Mutating a nanobody against RsfS

The target is RsfS, a ribosomal silencing factor from Gammaproteobacteria.

Target sequence: MKKDSGKLKKLIIKILDDLKIEEIVALDVKPLTSITDFMIIGTGRSSRHIQSAAEKLIDEARKQGYRHLTLESDKGLGWTLVDFNDAIVHLMLPEARQLYALEKLWGTEKK

Starting nanobody: EVQLVESGGGLVQPGGSLRLSCTASGMISFFKAMGWYRQAPGNQRELAATISYLGITNYADSVKGRFTISRDKNTVYLQMNSLKPEDTAVYYCHLEKYARGGGTVDYWGQGTQVTVSS

Modelled complex:
Amino acid sequence: MKKDSGKLKKLIIKILDDLKIEEIVALDVKPLTSITDFMIIGTGRSSRHIQSAAEKLIDEARKQGYRHLTLESDKGLGWTLVDFNDAIVHLMLPEARQLYALEKLWGTEKK
Amino acid sequence: EVQLVESGGGLVQPGGSLRLSCTASGMISFFKAMGWYRQAPGNQRELAATISYLGITNYADSVKGRFTISRDKNTVYLQMNSLKPEDTAVYYCHLEKYARGGGTVDYWGQGTQVTVSS
């Protein structure tokens, strides 16, 4: 049986909240793309916080039966990504989140 | 630092097909779009096709219905069908990568020649 992506989304949000990731937003991108179901964006206080949160997210999700595909980081951009296939998590520093404005971009990318 | 490695160009008869590929080295997920531009002798470089991070595609009118762009991770493909002599050009892989401090930076491959001739 295929896992419910809504359950994965809720699990990720709870874990990120427990890890003190702030301003967590989940975007349903199923109407836009087949790459994933949800883009989940959150803000960390530092590069260390973001990296630690990503690693702990992966460990906690694995305990619930959800394995990640990739973990990617670009410290120069202040941006770390975890791909769970049915959800992609974006952890960003405050300045990176404001600067790249992914919520606005992906919320209006409908040609 | 990012390098784009292209392949798949060549000589083909009108009506034929080619498949171009381009892999971005050292880059994985932090980009806005990838795509293909082309430049015929004496002309400016022009868009052929782009694909966004989310997989949303955009095509020049001159190639719609004949070209298909797709992406698998950091590799982008251009399937070119029903090729015409007018498609003869150097095809350049393009990466629009998010840049430190905002906006994007463009990276270009060295280009691969596509020649459509009988």

The target site combines strand residues (M39, E72 to D74, W79, L81), helical residues (including Y100 and W106) and loops around T33, G76 and E109. Numbering is sequential along each chain, not by antibody convention. Binding outcomes are computed from predicted structures, and neither is measured. Each trial mutates the template, the best design so far.

1. Q: Binder L54, in CDR2, rests against target T33, M39 and W106, with a backbone hydrogen bond to T33. True or false: L54W weakens binding. A: True, predicted binding weakens. Tryptophan reaches target H90 and L102 but loses T33, while binder Y53 loses target M39 and W106. The larger ring probably displaces its neighbour.

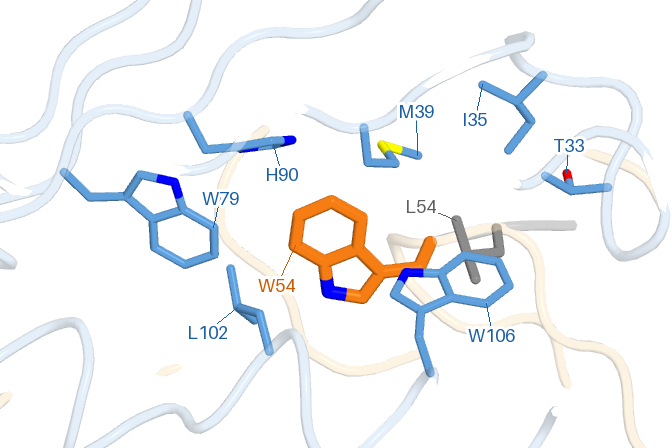
L54W, with the old side chain gray, the new one orange, and target residues including T33, M39 and W106 blue. Here and below, any dashes link polar atoms that lie close in one sampled model; the text goes by what most predictions agree on, which may be fewer bonds.

2. Q: Binder F30, in CDR1, nestles among target E72, S73, D74, L77, W79 and L81. Is F30W at least as good as the template? A: No, it is predicted to fall far short. No reliable pose emerges, suggesting that this pocket cannot accommodate a double ring.

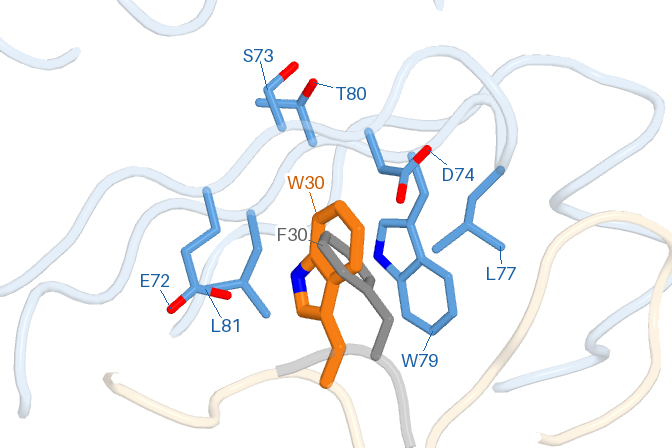
F30W beside target E72, L77, W79 and L81.

3. Q: Binder F30 occupies that pocket, Y53 contacts target M39, H90 and W106, and binder Y98 contacts target W79 and Y100. Do F30L, Y53F and Y98F together weaken binding? A: Yes, in the prediction they do. L30 loses target E72 and L77, although F53 adds target L81 and F98 adds L77. Leucine may underfill the pocket, but the two lost hydroxyls could also matter.

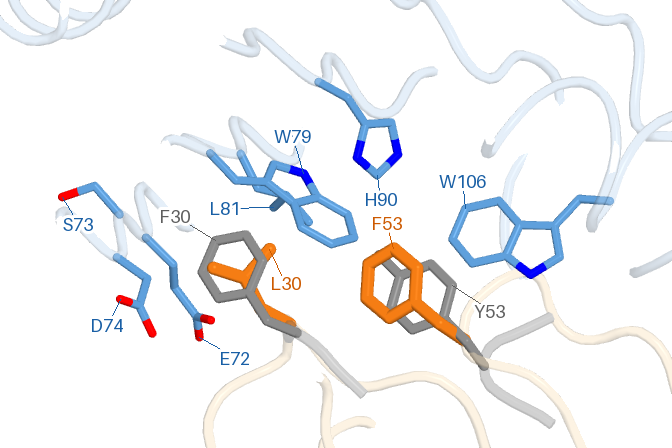
F30L and Y53F near target W79, L81 and W106.

4. Q: Binder G102, in CDR3, grazes target L99 and Y100. What happens to binding with G102S? A: Predicted binding deteriorates sharply. The binder has no dependable placement, which such faint original contacts do not explain.

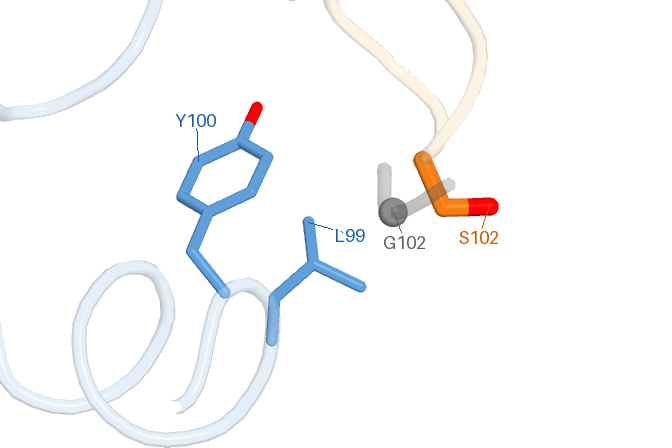
G102S beside target L99 and Y100.

5. Q: Binder G55, in CDR2, just reaches target I35. Suppose G55L is introduced: what follows? A: Binding is expected to improve, and G55L joins the template. Leucine brushes target T33, S34 and I35, while binder Y53 loses target M39 and H90. Nonpolar cover for I35 may help, though these light contacts explain little.

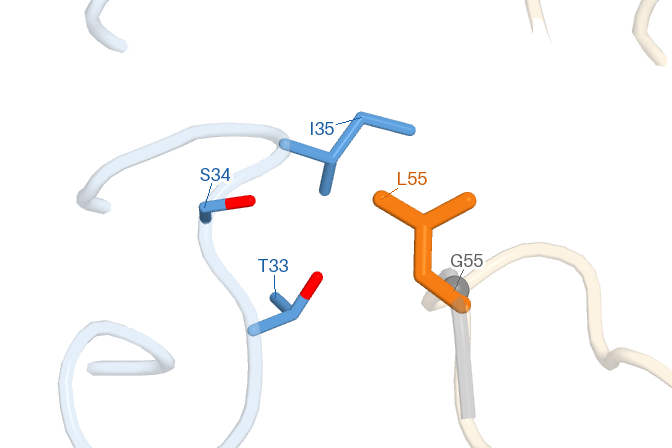
G55L beside target T33, S34 and I35.

6. Q: Binder S52 hydrogen-bonds to target E109, and R100 to the backbone of target G76, while Y98 lies against target W79 and Y100. True or false: S52K, Y98R and R100G together weaken binding. A: True, modelled binding becomes much weaker. No credible complex forms. Losing aromatic packing and hydrogen bonds is a plausible cause, but no single mutation can be blamed.

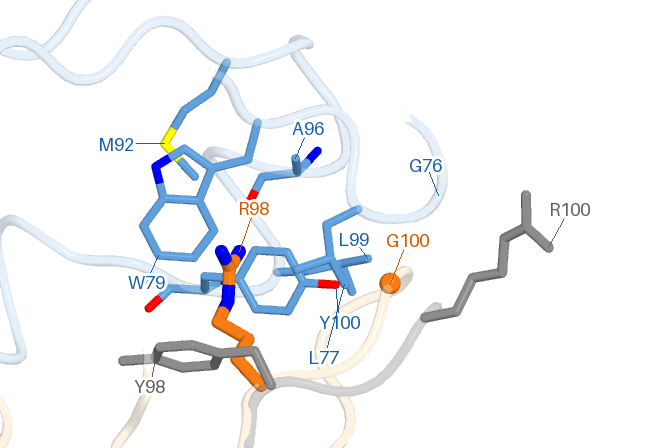
Y98R and R100G near target G76, W79 and Y100.

7. Q: Binder G103 skims target Y100. Does G103D at least match the template? A: No, its predicted binding falls short. Aspartate finds no lasting partner. Binder I28 loses target E72, and binder S29 trades its backbone hydrogen bond to E72 for packing. The CDR3 change may shift how CDR1 sits.

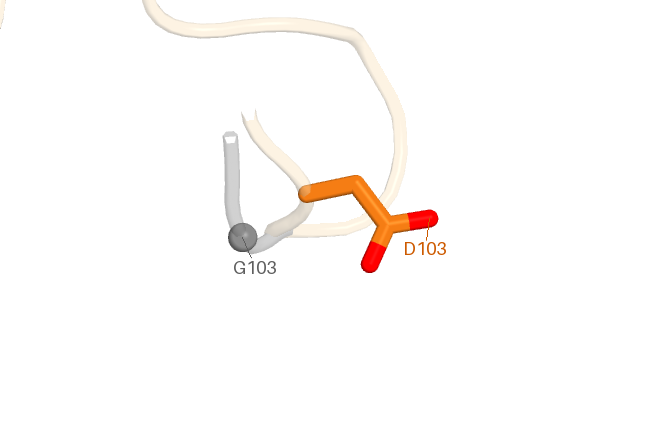
G103D, with no target residue near enough to draw.

8. Q: Binder M27 has no steady contact, S29 hydrogen-bonds to target E72, and Y98 meets target W79 and Y100. Do M27K, S29F and Y98V together weaken binding? A: Yes, the predicted loss is large. The pose becomes uncertain, perhaps because phenylalanine lacks serine's hydroxyl or valine cannot replace an aromatic ring.

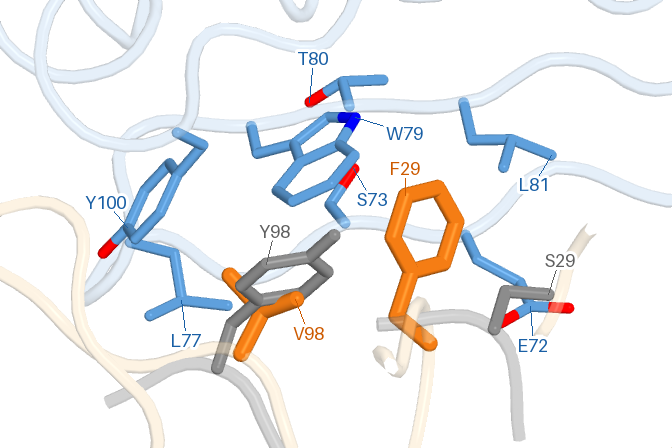
S29F and Y98V near target E72, W79 and Y100.

9. Q: Binder F30 sits against target L77, W79 and L81. What happens when the binder carries F30Y? A: Computed binding deteriorates greatly, with no trustworthy pose. Tyrosine adds only a hydroxyl, so the pocket probably lacks room or a hydrogen-bond partner for it.

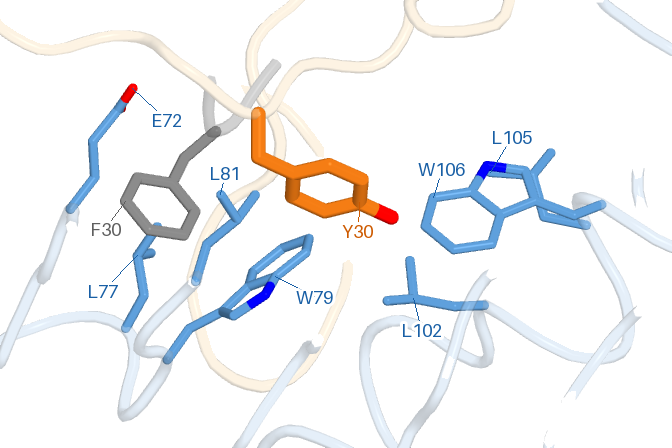
F30Y among target L77, W79, L81 and L102.

10. Q: Suppose F30I replaces the same ring beside target W79 and L81. What happens to binding? A: It is expected to weaken severely. The binder cannot be placed reliably. Isoleucine is nonpolar but shorter and branched near the backbone, so shape seems to matter alongside hydrophobicity.

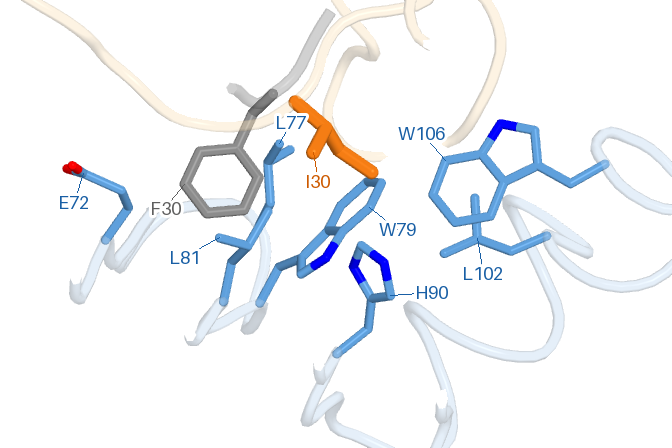
F30I among target E72, L77, W79 and L81.

11. Q: Binder I56 lies along target E109, K110 and K111. True or false: I56A weakens binding. A: False; predicted binding barely shifts, and the template keeps I56. Alanine retains only E109, while binder L55 settles against target I35. Either that compensates, or packing on the target's charged tail contributes little.

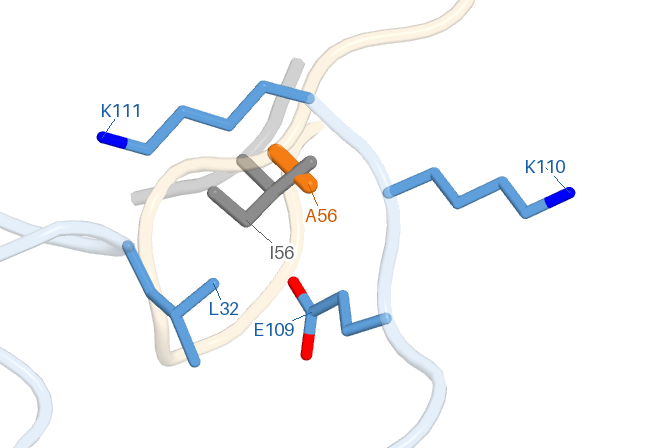
I56A near target L32, E109, K110 and K111.

12. Q: Binder F30 fills its pocket, K32 grazes target L105, and I56 follows the target's tail. Does a variant with F30E, K32H and I56Y clear the template's bar? A: No, it is predicted to fall far below. No convincing pose remains. Burying a charge at position 30 is a likely cause, though this trial does not isolate it.

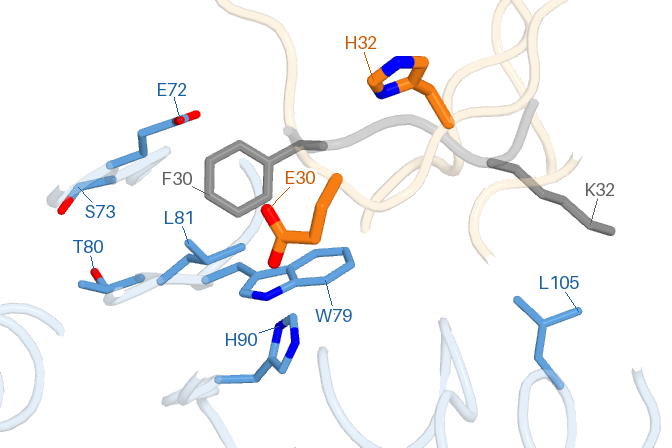
F30E and K32H near target E72, W79 and L105.

13. Q: Binder S52 bonds to target E109, L54 contacts target T33 and W106, and R100 holds target G76. Do S52Y, L54T and R100M together weaken binding? A: Yes, modelled binding drops steeply. The binder's position is unresolved. Crowding at 52, reduced nonpolar surface at 54 and a lost hydrogen bond at 100 could each contribute.

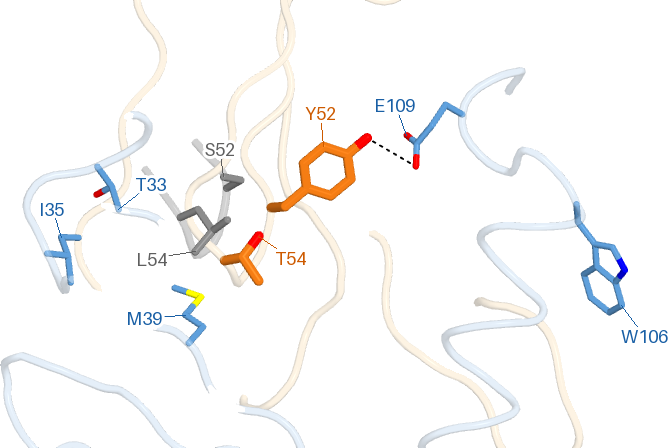
L54T and S52Y near target T33, W106 and E109.

14. Q: Binder I28 leans on target E72, R100 bonds to target G76, and G103 skims target Y100. What happens with I28G, R100T and G103D together? A: Predicted binding improves, and all three enter the template. G28 only brushes E72, T100 touches G76 without the hydrogen bond, and D103 has no stable partner. Binder K97 also loses its salt bridge to target D74. These contacts do not explain the gain. Since G103D alone is unfavourable, the benefit probably depends on one or both of its companions.

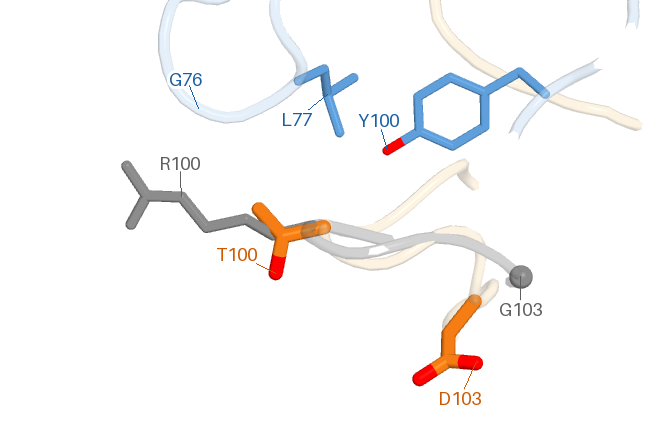
R100T and G103D near target G76, L77 and Y100.

15. Q: Binder S29 hydrogen-bonds to target E72, and G102 lightly touches target L99 and Y100. Suppose S29A and G102V are introduced: what follows? A: Binding is expected to improve, and both are carried forward. A29 packs against E72 instead, while V102 remains a glancing contact. Binder I56 gains packing on target K110, and T100 a hydrogen bond to target G76's backbone. Position 102 may suit a nonpolar group better than serine, but the changed template and S29A leave that uncertain.

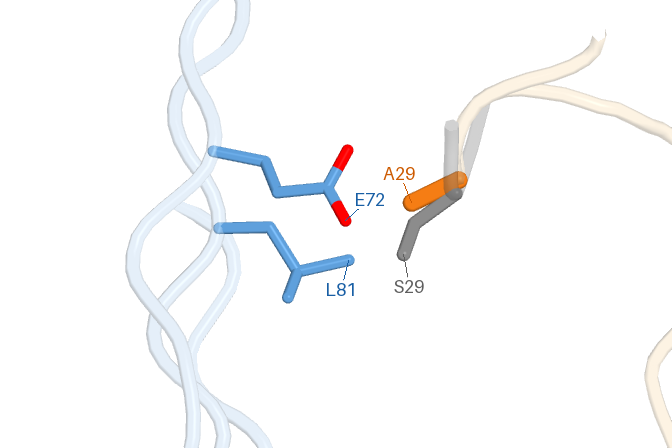
S29A beside target E72 and L81.

16. Q: Binder Y53 rests on target M39 and W106, and D103 now grazes target L99 and Y100. True or false: Y53M with D103L weakens binding. A: True, predicted binding becomes far weaker. L103 packs against L99 and Y100, but M53 merely brushes target L81, and binder S52 loses its bond to target E109. Losing the ring may outweigh the new packing, though neither mutation is tested alone.

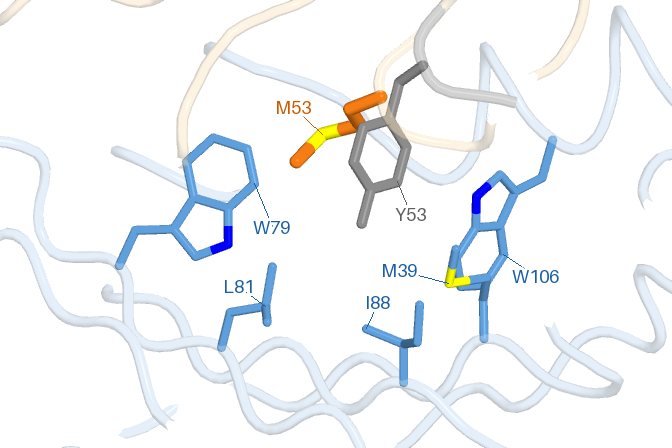
Y53M among target M39, L81 and W106.

The best design comes from trial 15. It carries I28G, S29A, G55L, R100T, G102V and G103D, and is predicted to bind far better than the start, with a confidently modelled interface.

Final sequence: EVQLVESGGGLVQPGGSLRLSCTASGMGAFFKAMGWYRQAPGNQRELAATISYLLITNYADSVKGRFTISRDKNTVYLQMNSLKPEDTAVYYCHLEKYATGVDTVDYWGQGTQVTVSS

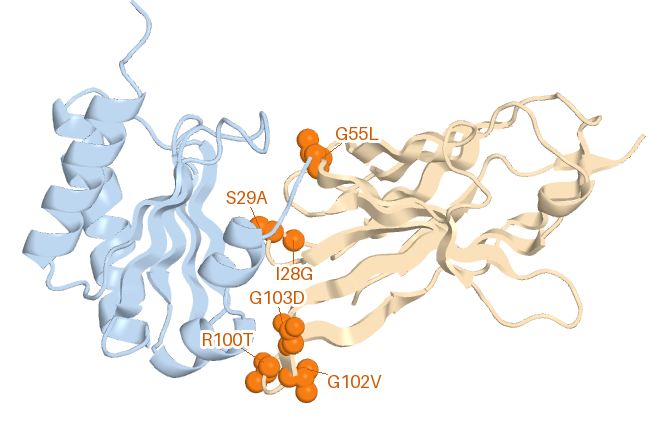
The final complex, with the target pale blue, the binder pale orange and side chains that differ from the start as orange spheres.

The predictions favour phenylalanine at binder position 30, against target L77, W79 and L81; larger, more polar and branched replacements fare badly. They also favour Y53 and L54 against target W106, Y98 against target W79 and Y100, and a small hydrogen-bond donor at 52 facing target E109, although the evidence for 52, 53 and 98 comes from combined mutations.

Around this core, predicted binding benefits from leucine at 55 beside target I35, while 56 tolerates alanine. Small residues at 28 and 29, threonine at 100 and valine at 102 are supported only in combination. The predictions argue against tryptophan at 54, and against serine at 102 or aspartate at 103 introduced alone.